Biochemist: The target is Arabidopsis thaliana Mediator subunit 18 (MED18): MSMECVVQGIIETQHVEALEILLQGLCGVQRERLRVHELCLRSGPNLGVVSSEVRLLCDLDQPEPTWTVKHVGGAMRGAGADQISVLVRNMIESKVSKNALRMFYALGYKLDHELLKVGFAFHFQRTAHISVSVSSVNKMPKVHAIDEAVPVTPGMQIVDVTAPATSENYSEVAAAVSSFCEFLAPLVHLSKPSISTGVVPTAAAAAASLMSDGGGTTL

The starting antibody Fv is: VH: QVQLVQSGAEVKKPGASVKVSCKASGYYFMSYAMNWMRQAPGQGLEWMGFINPNTGSPKYADKFQGRVTFTLDTSISTAYMELSRLRSDDTAVYYCARDDLWSDYFDYWGQGTLVTVSS VL: DVVMTQSPLSLPVTLGQPASISCRSSQSLVYSDGNTNLHWYLQKPGQSPQLLIYKVSNRDSGVPDRFSGSGSGTDFTLKISRVEAEDVGVYYCMQSTHVPYTFGQGTKLEIK

Predicted starting complex, target first:
């Protein structure tokens, strides 16, 4: 079962350049542009007793758009999460064709919401494979109207830090992520994302939740 | 098949210590927490705490803090519970049970170990 | 500590008749992820406890469908649609939403 460790935070847009410089120094790897159309699909009743959520990610920063399906499962809790400062969740991710959206609709899934994420990412290997993304999260006023997208949280950007893990090593990966986050602490506070249904919220839900917590730079 | 096999019954005097073992087989030991419960004769179940083999860190119910120690030997897939400064009301059957790290319910239990504390 | 209160504590039942066991918690058992961590165990005479129902209403593998669980928040019920001789034992509810994990007092089911 594939798992990942996750922390999130927010940063004011005016401080993003400083964070980018810090990440360049820490990671030493070429910055990756991030321009992703995210479609969140929810199952209808015909797919079983329990609704499920699937995210389709279309990478728009390619000559030919590439598609990824992401099924995010439940978060670890109780004994598993005891003394673990990051969110640990089941996650399955696969490359797919552009026909995946039509396939999920035929299976009875429906579009719940969609977002456009624009920003950059860094990836590096130390004790764990850590991925960091900094992005503005944008919503479309009309379905699929990417060119009309507007920021969900003007003046603020979302920082996501993730690392893959297994049931054998997740505490070691979590420690690596926590240590990495300490290097970013002057510019951004990173913490466990909020959980409301056993699934990590989408970027829009995370942004809305972070704004409702009083709007500080700490999370 | 998942099995949790506990050490045999013990008779102890007040003030002594007891160490109960729980050997796991049929699953990957590192993927589940081990919980300890006890049941006094004719009474209900009482949770004593858990230990997560990933972190090696135990958590104890406040009632037992300072008297109980959970340890692991991951090389033989075995968990241990040691209870010190025994008293007569520690007479009980002690159970280990494994715990899915995602859901915190006990799907497999050991057979139980009777510990009798008498003068 | 969350107090779990079962009712009744003794439940004599005629074979083939339904049985119902109530479990009430002193606090909500809804966890921040939306799950309700209330579980039921059966301890047959001379045996270790065994998992029956997890997270309110989910039957463990091999548990007959005559067993069902329901409830929300603080009030929970285990039902047996038709009691069989093999159902004799003590039933415990347990919550694992709050540390320490706590059990109900037990309900002893006996055949009349």
């Amino acid at each position: 079962m594939s798992m990942e460790c996750v922390v999130q935070g927010i940063i004011e847009t005016q401080h993003v350049e400083a964070l980018e410089i810090l990440l360049q120094g820490l990671c030493g790897v070429q910055r990756e542009r991030l321009r992703v159309h995210e479609l969140c699909l929810r199952s209808g009743p015909n797919l079983g007793v329990v609704s499920s959520e699937v995210r389709l990610l279309c990478d728009l920063d390619q000559p030919e758009p590439t598609w990824t399906v992401k099924h995010v499962g439940g978060a670890m809790r109780g004994a598993g999460a005891d003394q673990i400062s990051v969110l640990v969740r089941n996650m399955i991710e696969s490359k797919v064709s552009k026909n995946a959206l039509r396939m999920f609709y035929a299976l009875g899934y429906k579009l719940d919401h969609e977002l456009l994420k624009v920003g950059f990412a860094f990836h590096f290997q130390r004790t764990a494979h850590i991925s960091v993304s900094v992005s503005s999260v944008n919503k479309m006023p009309k379905v699929h109207a990417i060119d009309e997208a507007v920021p969900v949280t003007p003046g603020m950007q979302i920082v996501d830090v993730t690392a893959p893990a297994t049931s054998e090593n997740y505490s070691e990966v979590a420690a690596a992520v926590s240590s990495f986050c300490e290097f970013l602490a002057p510019l951004v506070h990173l913490s466990k994302p909020s959980i409301s249904t056993g699934v990590v919220p989408t970027a829009a839900a995370a942004a809305a939740s972070l704004m409702s917590d009083g709007g500080g730079t700490t999370l | 098949q998942v099995q949790l096999v506990q050490s045999g019954a013990e008779v102890k005097k007040p003030g002594a210590s007891v160490k109960v073992s729980c050997k796991a087989s049929g699953y990957y030991f590192m993927s589940y927490a081990m919980n300890w419960m006890r049941q006094a004769p004719g009474q209900g179940l009482e949770w004593m705490g858990f230990i997560n083999p990933n972190t090696g860190s135990p958590k104890y119910a406040d009632k037992f803090q300072g008297r109980v120690t959970f340890t692991l030997d991951t090389s033989i897939s075995t968990a241990y519970m040691e209870l010190s400064r025994l008293r007569s009301d520690d007479t009980a059957v002690y159970y280990c049970a494994r715990d899915d790290l995602w859901s915190d319910y006990f799907d497999y239990w050991g057979q139980g170990t009777l510990v009798t504390v008498s003068s | 500590d969350v107090v779990m209160t079962q009712s009744p504590l003794s439940l004599p039942v005629t074979l083939g008749q339904p049985a119902s066991i109530s479990c009430r918690s002193s606090q909500s058992l809804v966890y921040s992820d939306g799950n309700t961590n209330l579980h039921w165990y059966l301890q047959k005479p001379g045996q270790s406890p065994q998992l029956l129902i997890y997270k309110v209403s989910n039957r463990d593998s091999g548990v007959p469908d005559r067993f069902s669980g329901s409830g929300s928040g603080t009030d929970f019920t285990l039902k047996i649609s038709r009691v069989e001789a093999e159902d004799v034992g003590v039933y415990y509810c347990m919550q694992s939403t709050h540390v320490p994990y706590t059990f109900g007092q037990g309900t002893k089911l006996e055949i009349k």

Where do they meet?

Structural biologist: Mainly at MED18's G74 to Q83 and S167 to E172, both part loop and part helix. Antibody residues carry HC or LC for heavy or light chain, numbered sequentially along each. Every structure and outcome here comes from prediction, with nothing measured in a lab.

Biochemist: The start is our first baseline. What does HC F50E do in round one?

Structural biologist: It is expected to hurt badly. HC F50, in CDR-H2, rests against target A79 and D82, whereas the glutamate variant has no reliable placement. Trading a ring for a negative charge beside an aspartate probably costs packing and adds repulsion.

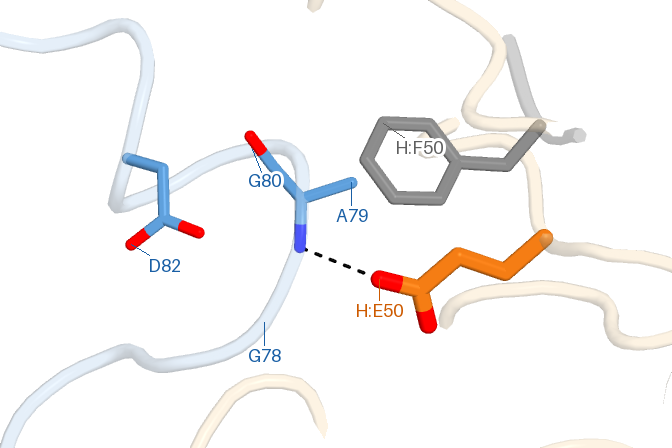
HC F50E with target G78, A79, G80 and D82; close-ups show old side chains gray, new ones orange and target residues blue. Dashes in these pictures mark polar contacts in a single prediction; a bond that most other predictions lack is treated as absent in the text.

Biochemist: What about HC W102V, in CDR-H3?

Structural biologist: That is a far poorer predicted binder. The tryptophan spreads across target M3, G74 to M76 and V88 to N90. Valine is presumably too small to span that surface, and no convincing complex emerges.

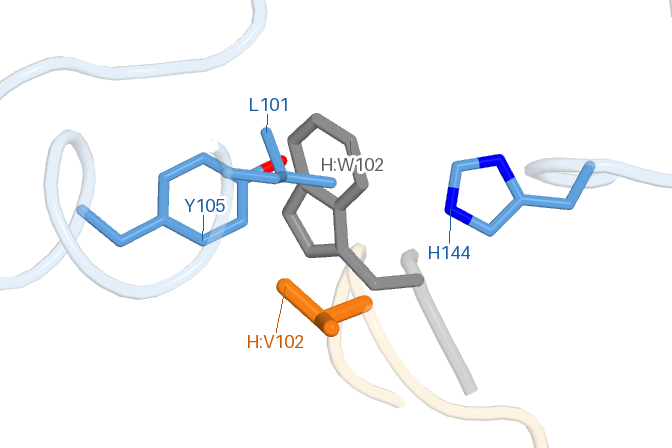
HC W102V with target L101, Y105 and H144, the old binder overlaid on the new pose.

Biochemist: And HC F50W?

Structural biologist: It is predicted to bind better and becomes the baseline. Tryptophan keeps target A79 and D82 and also reaches G78, where the lack of a side chain may let a broad ring lie close. Elsewhere, HC N54 gains hydrogen bonds to the backbone of target E168 and S171, while HC K59 loses its salt bridge to target D82.

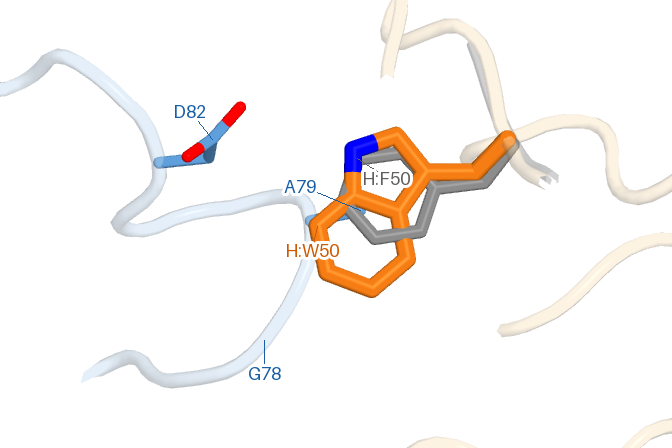
HC F50W with target G78, A79 and D82.

Biochemist: Round four pairs HC Y28S with HC W50M. What happens?

Structural biologist: Together they are expected to hurt greatly. The swaps remove a CDR-H1 ring lying against target E168 and the indole covering target G78, A79 and D82, leaving the docking uncertain. Lost aromatic surface is a plausible cause, but neither swap is isolated.

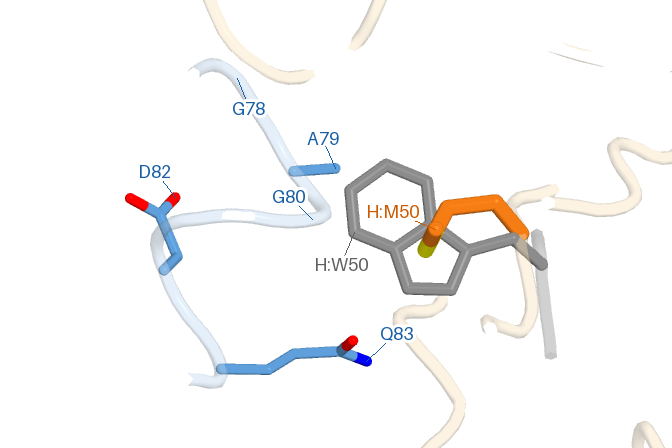
HC W50M with target G78, A79, G80, D82 and Q83.

Biochemist: How about HC Y28T with HC L101F?

Structural biologist: The pair makes a slightly better predicted binder, so both carry forward. HC T28 still touches target E168, suggesting that contact needs no ring. In CDR-H3, HC F101 keeps leucine's packing against target M76, G80 and Y170 and its main-chain hydrogen bond with R77, but loses A79. Phenylalanine may suit the neighbouring methionine and tyrosine, though either swap could supply the gain.

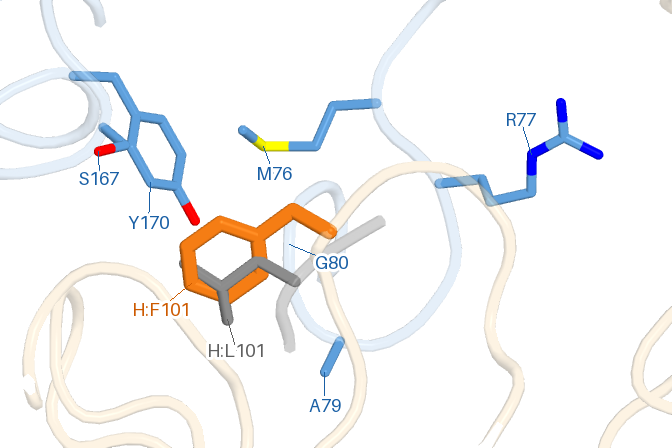
HC L101F with target M76, R77, A79, G80 and Y170.

Biochemist: What comes of HC N52Q with HC F101L?

Structural biologist: That design is predicted to bind far worse, and its position is unresolved. HC N52, in CDR-H2, hydrogen-bonds to target Y170 and the A79 backbone, and glutamine's extra carbon may misalign the amide. Since earlier baselines accommodate HC L101, I suspect HC N52Q more.

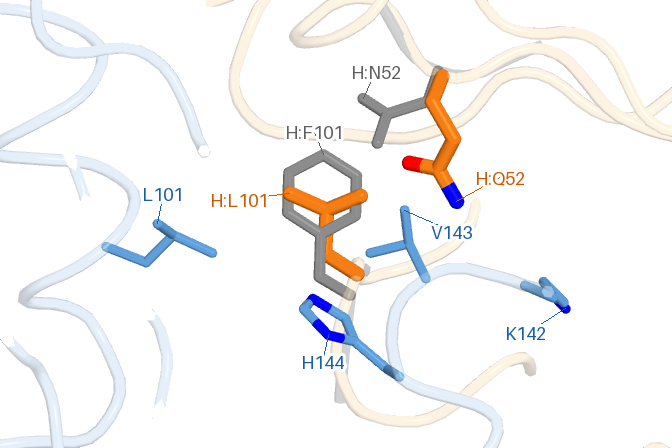
HC F101L and N52Q with target L101, K142, V143 and H144, the old binder overlaid on the new pose.

Biochemist: And HC W50L with HC F101L?

Structural biologist: This is a much poorer predicted binder, with no dependable arrangement. Both positions stay hydrophobic, but leucine at HC 50 probably cannot replace a flat ring over target G78, A79 and D82. Losing the HC F101 ring may contribute.

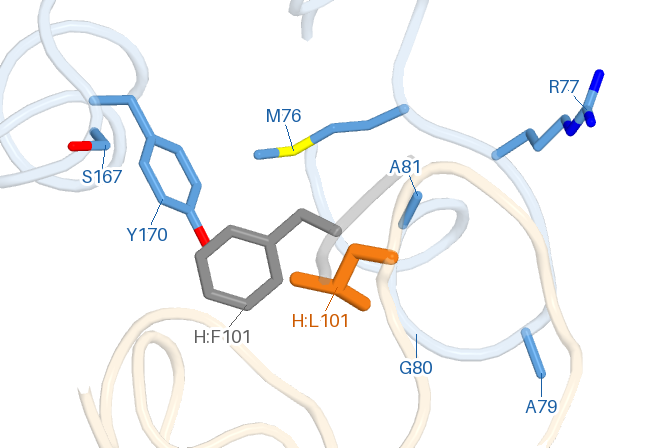
HC F101L with target M76, R77, A79, G80 and Y170.

Biochemist: What does HC S31W do in round eight?

Structural biologist: The swap is expected to hurt severely. This CDR-H1 serine hydrogen-bonds to target S167. Tryptophan removes the hydroxyl and may crowd that loop, although its own contacts cannot be read with confidence.

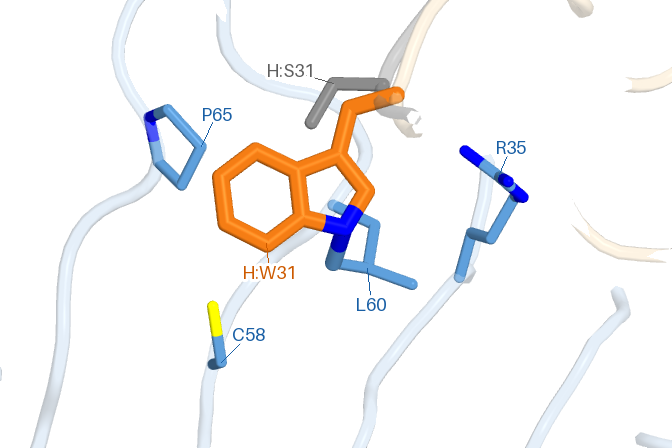
HC S31W with target R35, C58, L60 and P65, the old binder overlaid on the new pose.

Biochemist: How does HC W50K fare alongside HC W102L?

Structural biologist: The variant is predicted to bind much worse and finds no trustworthy fit. It gives up the indoles beside target A79 and M76, and neither a flexible, charged lysine nor a smaller leucine seems likely to cover the same ground. Their shares of the loss cannot be separated.

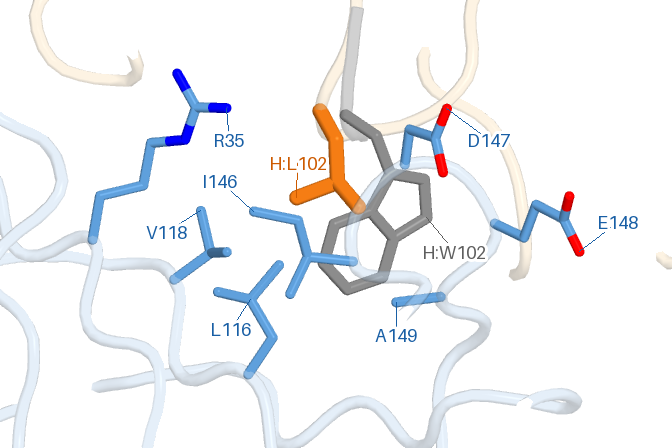
HC W102L with target R35, L116, V118 and I146 to A149, the old binder overlaid on the new pose.

Biochemist: What about HC M30R with HC S57Y?

Structural biologist: They are expected to help, and both join the baseline. In CDR-H1, HC M30 simply leans on target E168, whereas arginine hydrogen-bonds to that backbone and forms a salt bridge with target E172. In CDR-H2, HC Y57 replaces serine's hydrogen bond to target Q83 with packing. HC S31 also gains packing on target S167 and a hydrogen bond to its backbone. Matching an acidic patch with a positive charge is an attractive explanation, but the credit belongs to the pair.

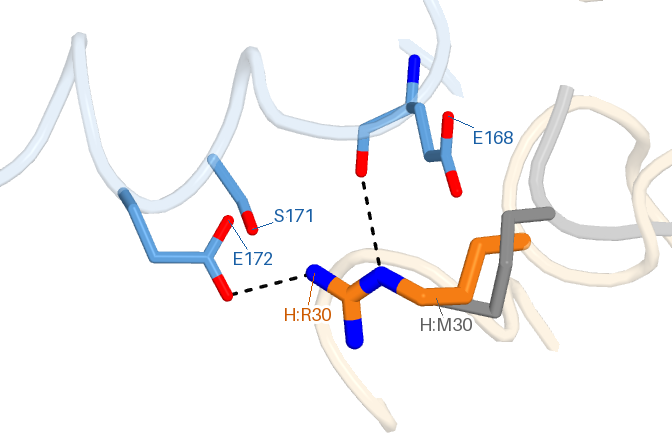
HC M30R with target E168, S171 and E172.

Biochemist: Round eleven is HC F101T. What follows?

Structural biologist: A far poorer predicted binder results, with no settled placement. Small, polar threonine probably underfills the space among target M76, G80 and Y170, which either leucine or phenylalanine can occupy.

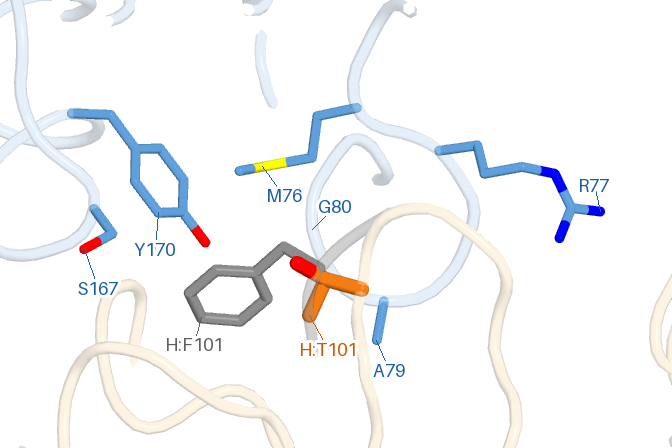
HC F101T with target M76, R77, A79, G80 and Y170.

Biochemist: And HC Y57S with HC D104W?

Structural biologist: That combination is expected to hurt a great deal. HC D104, in CDR-H3, forms a salt bridge with target R77, which bulky, neutral tryptophan cannot do. The new contacts are uncertain, but earlier baselines tolerate HC S57 beside target Q83, so replacing the aspartate is the likelier cause.

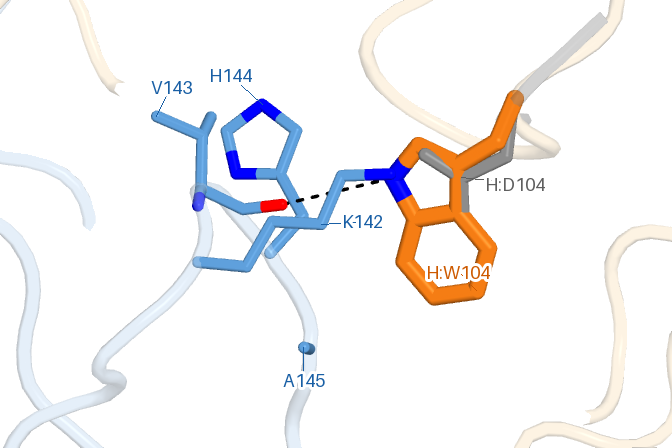
HC D104W with target K142 to A145, the old binder overlaid on the new pose.

Biochemist: What does LC N37Y do?

Structural biologist: It is predicted to bind slightly better and becomes the baseline. The CDR-L1 asparagine only grazes target R77, while tyrosine sits against it, perhaps because aromatic rings pair well with arginine's flat, charged end. The LC T97 backbone gains a hydrogen bond to that arginine, and HC D104 loses its packing there but retains the salt bridge.

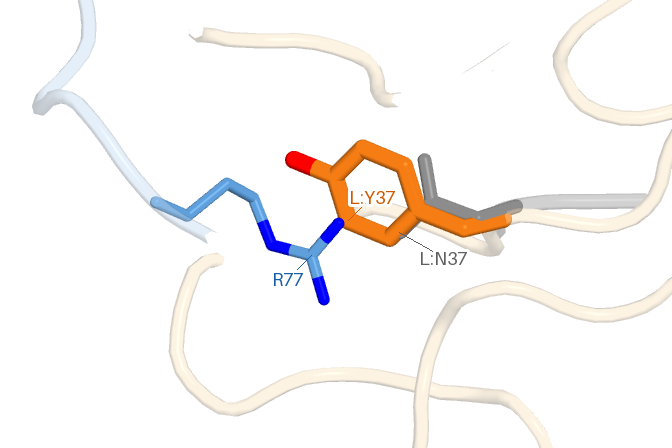
LC N37Y with target R77.

Biochemist: How about HC T28R with HC N52M?

Structural biologist: This variant is predicted to bind far worse, without a credible bound structure. Methionine cannot reproduce the asparagine's hydrogen bonds to target A79 and Y170, which may explain the drop. Arginine might seem suited to target E168, which HC T28 touches, but its separate effect is unknown.

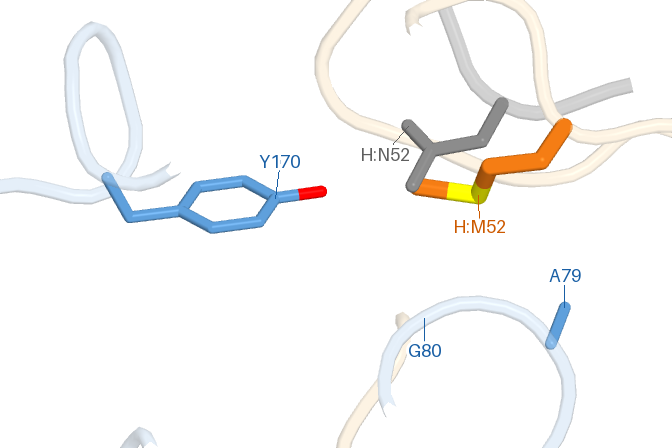
HC N52M with target A79, G80 and Y170.

Biochemist: Which design ranks highest overall?

Structural biologist: The one carrying HC Y28T, M30R, F50W, S57Y and L101F, plus LC N37Y. It is a far better predicted binder than the start, with a confidently modelled interface: VH: QVQLVQSGAEVKKPGASVKVSCKASGYTFRSYAMNWMRQAPGQGLEWMGWINPNTGYPKYADKFQGRVTFTLDTSISTAYMELSRLRSDDTAVYYCARDDFWSDYFDYWGQGTLVTVSS VL: DVVMTQSPLSLPVTLGQPASISCRSSQSLVYSDGNTYLHWYLQKPGQSPQLLIYKVSNRDSGVPDRFSGSGSGTDFTLKISRVEAEDVGVYYCMQSTHVPYTFGQGTKLEIK

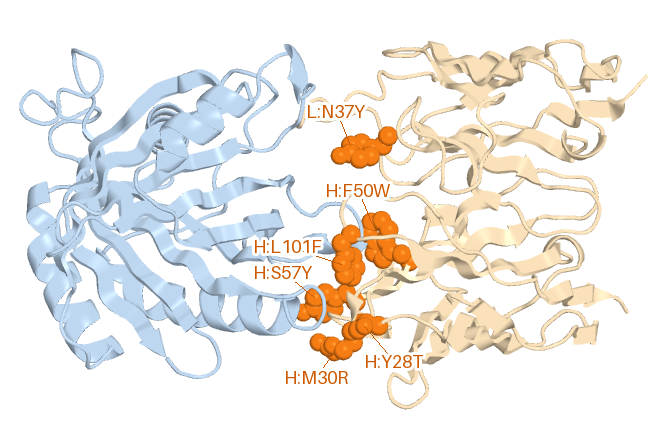
The whole final complex, with the target pale blue, the binder pale orange and side chains that differ from the start as orange spheres.

Biochemist: So what does MED18 want from a binder?

Structural biologist: The predictions favor broad rings along the target's G74 to D82 stretch: tryptophan at HC 50 and 102, with phenylalanine or perhaps leucine at HC 101. They favor surrounding target R77 with acidic HC D104, aromatic LC Y31 and Y37, and the backbone of LC S96 and T97.

Near target S167 and Y170, they favor small hydrogen-bonding residues, namely HC S31, N52 and N54, though the last is never varied. HC R30 facing target E172 and HC Y57 against target Q83 are favored as a pair.

They argue against an acid at HC 50, bulk at HC 31, and small side chains at HC 101 or 102. With less certainty, because those swaps come in pairs, they also discourage other nonaromatic residues at HC 50 and replacing HC N52 or D104.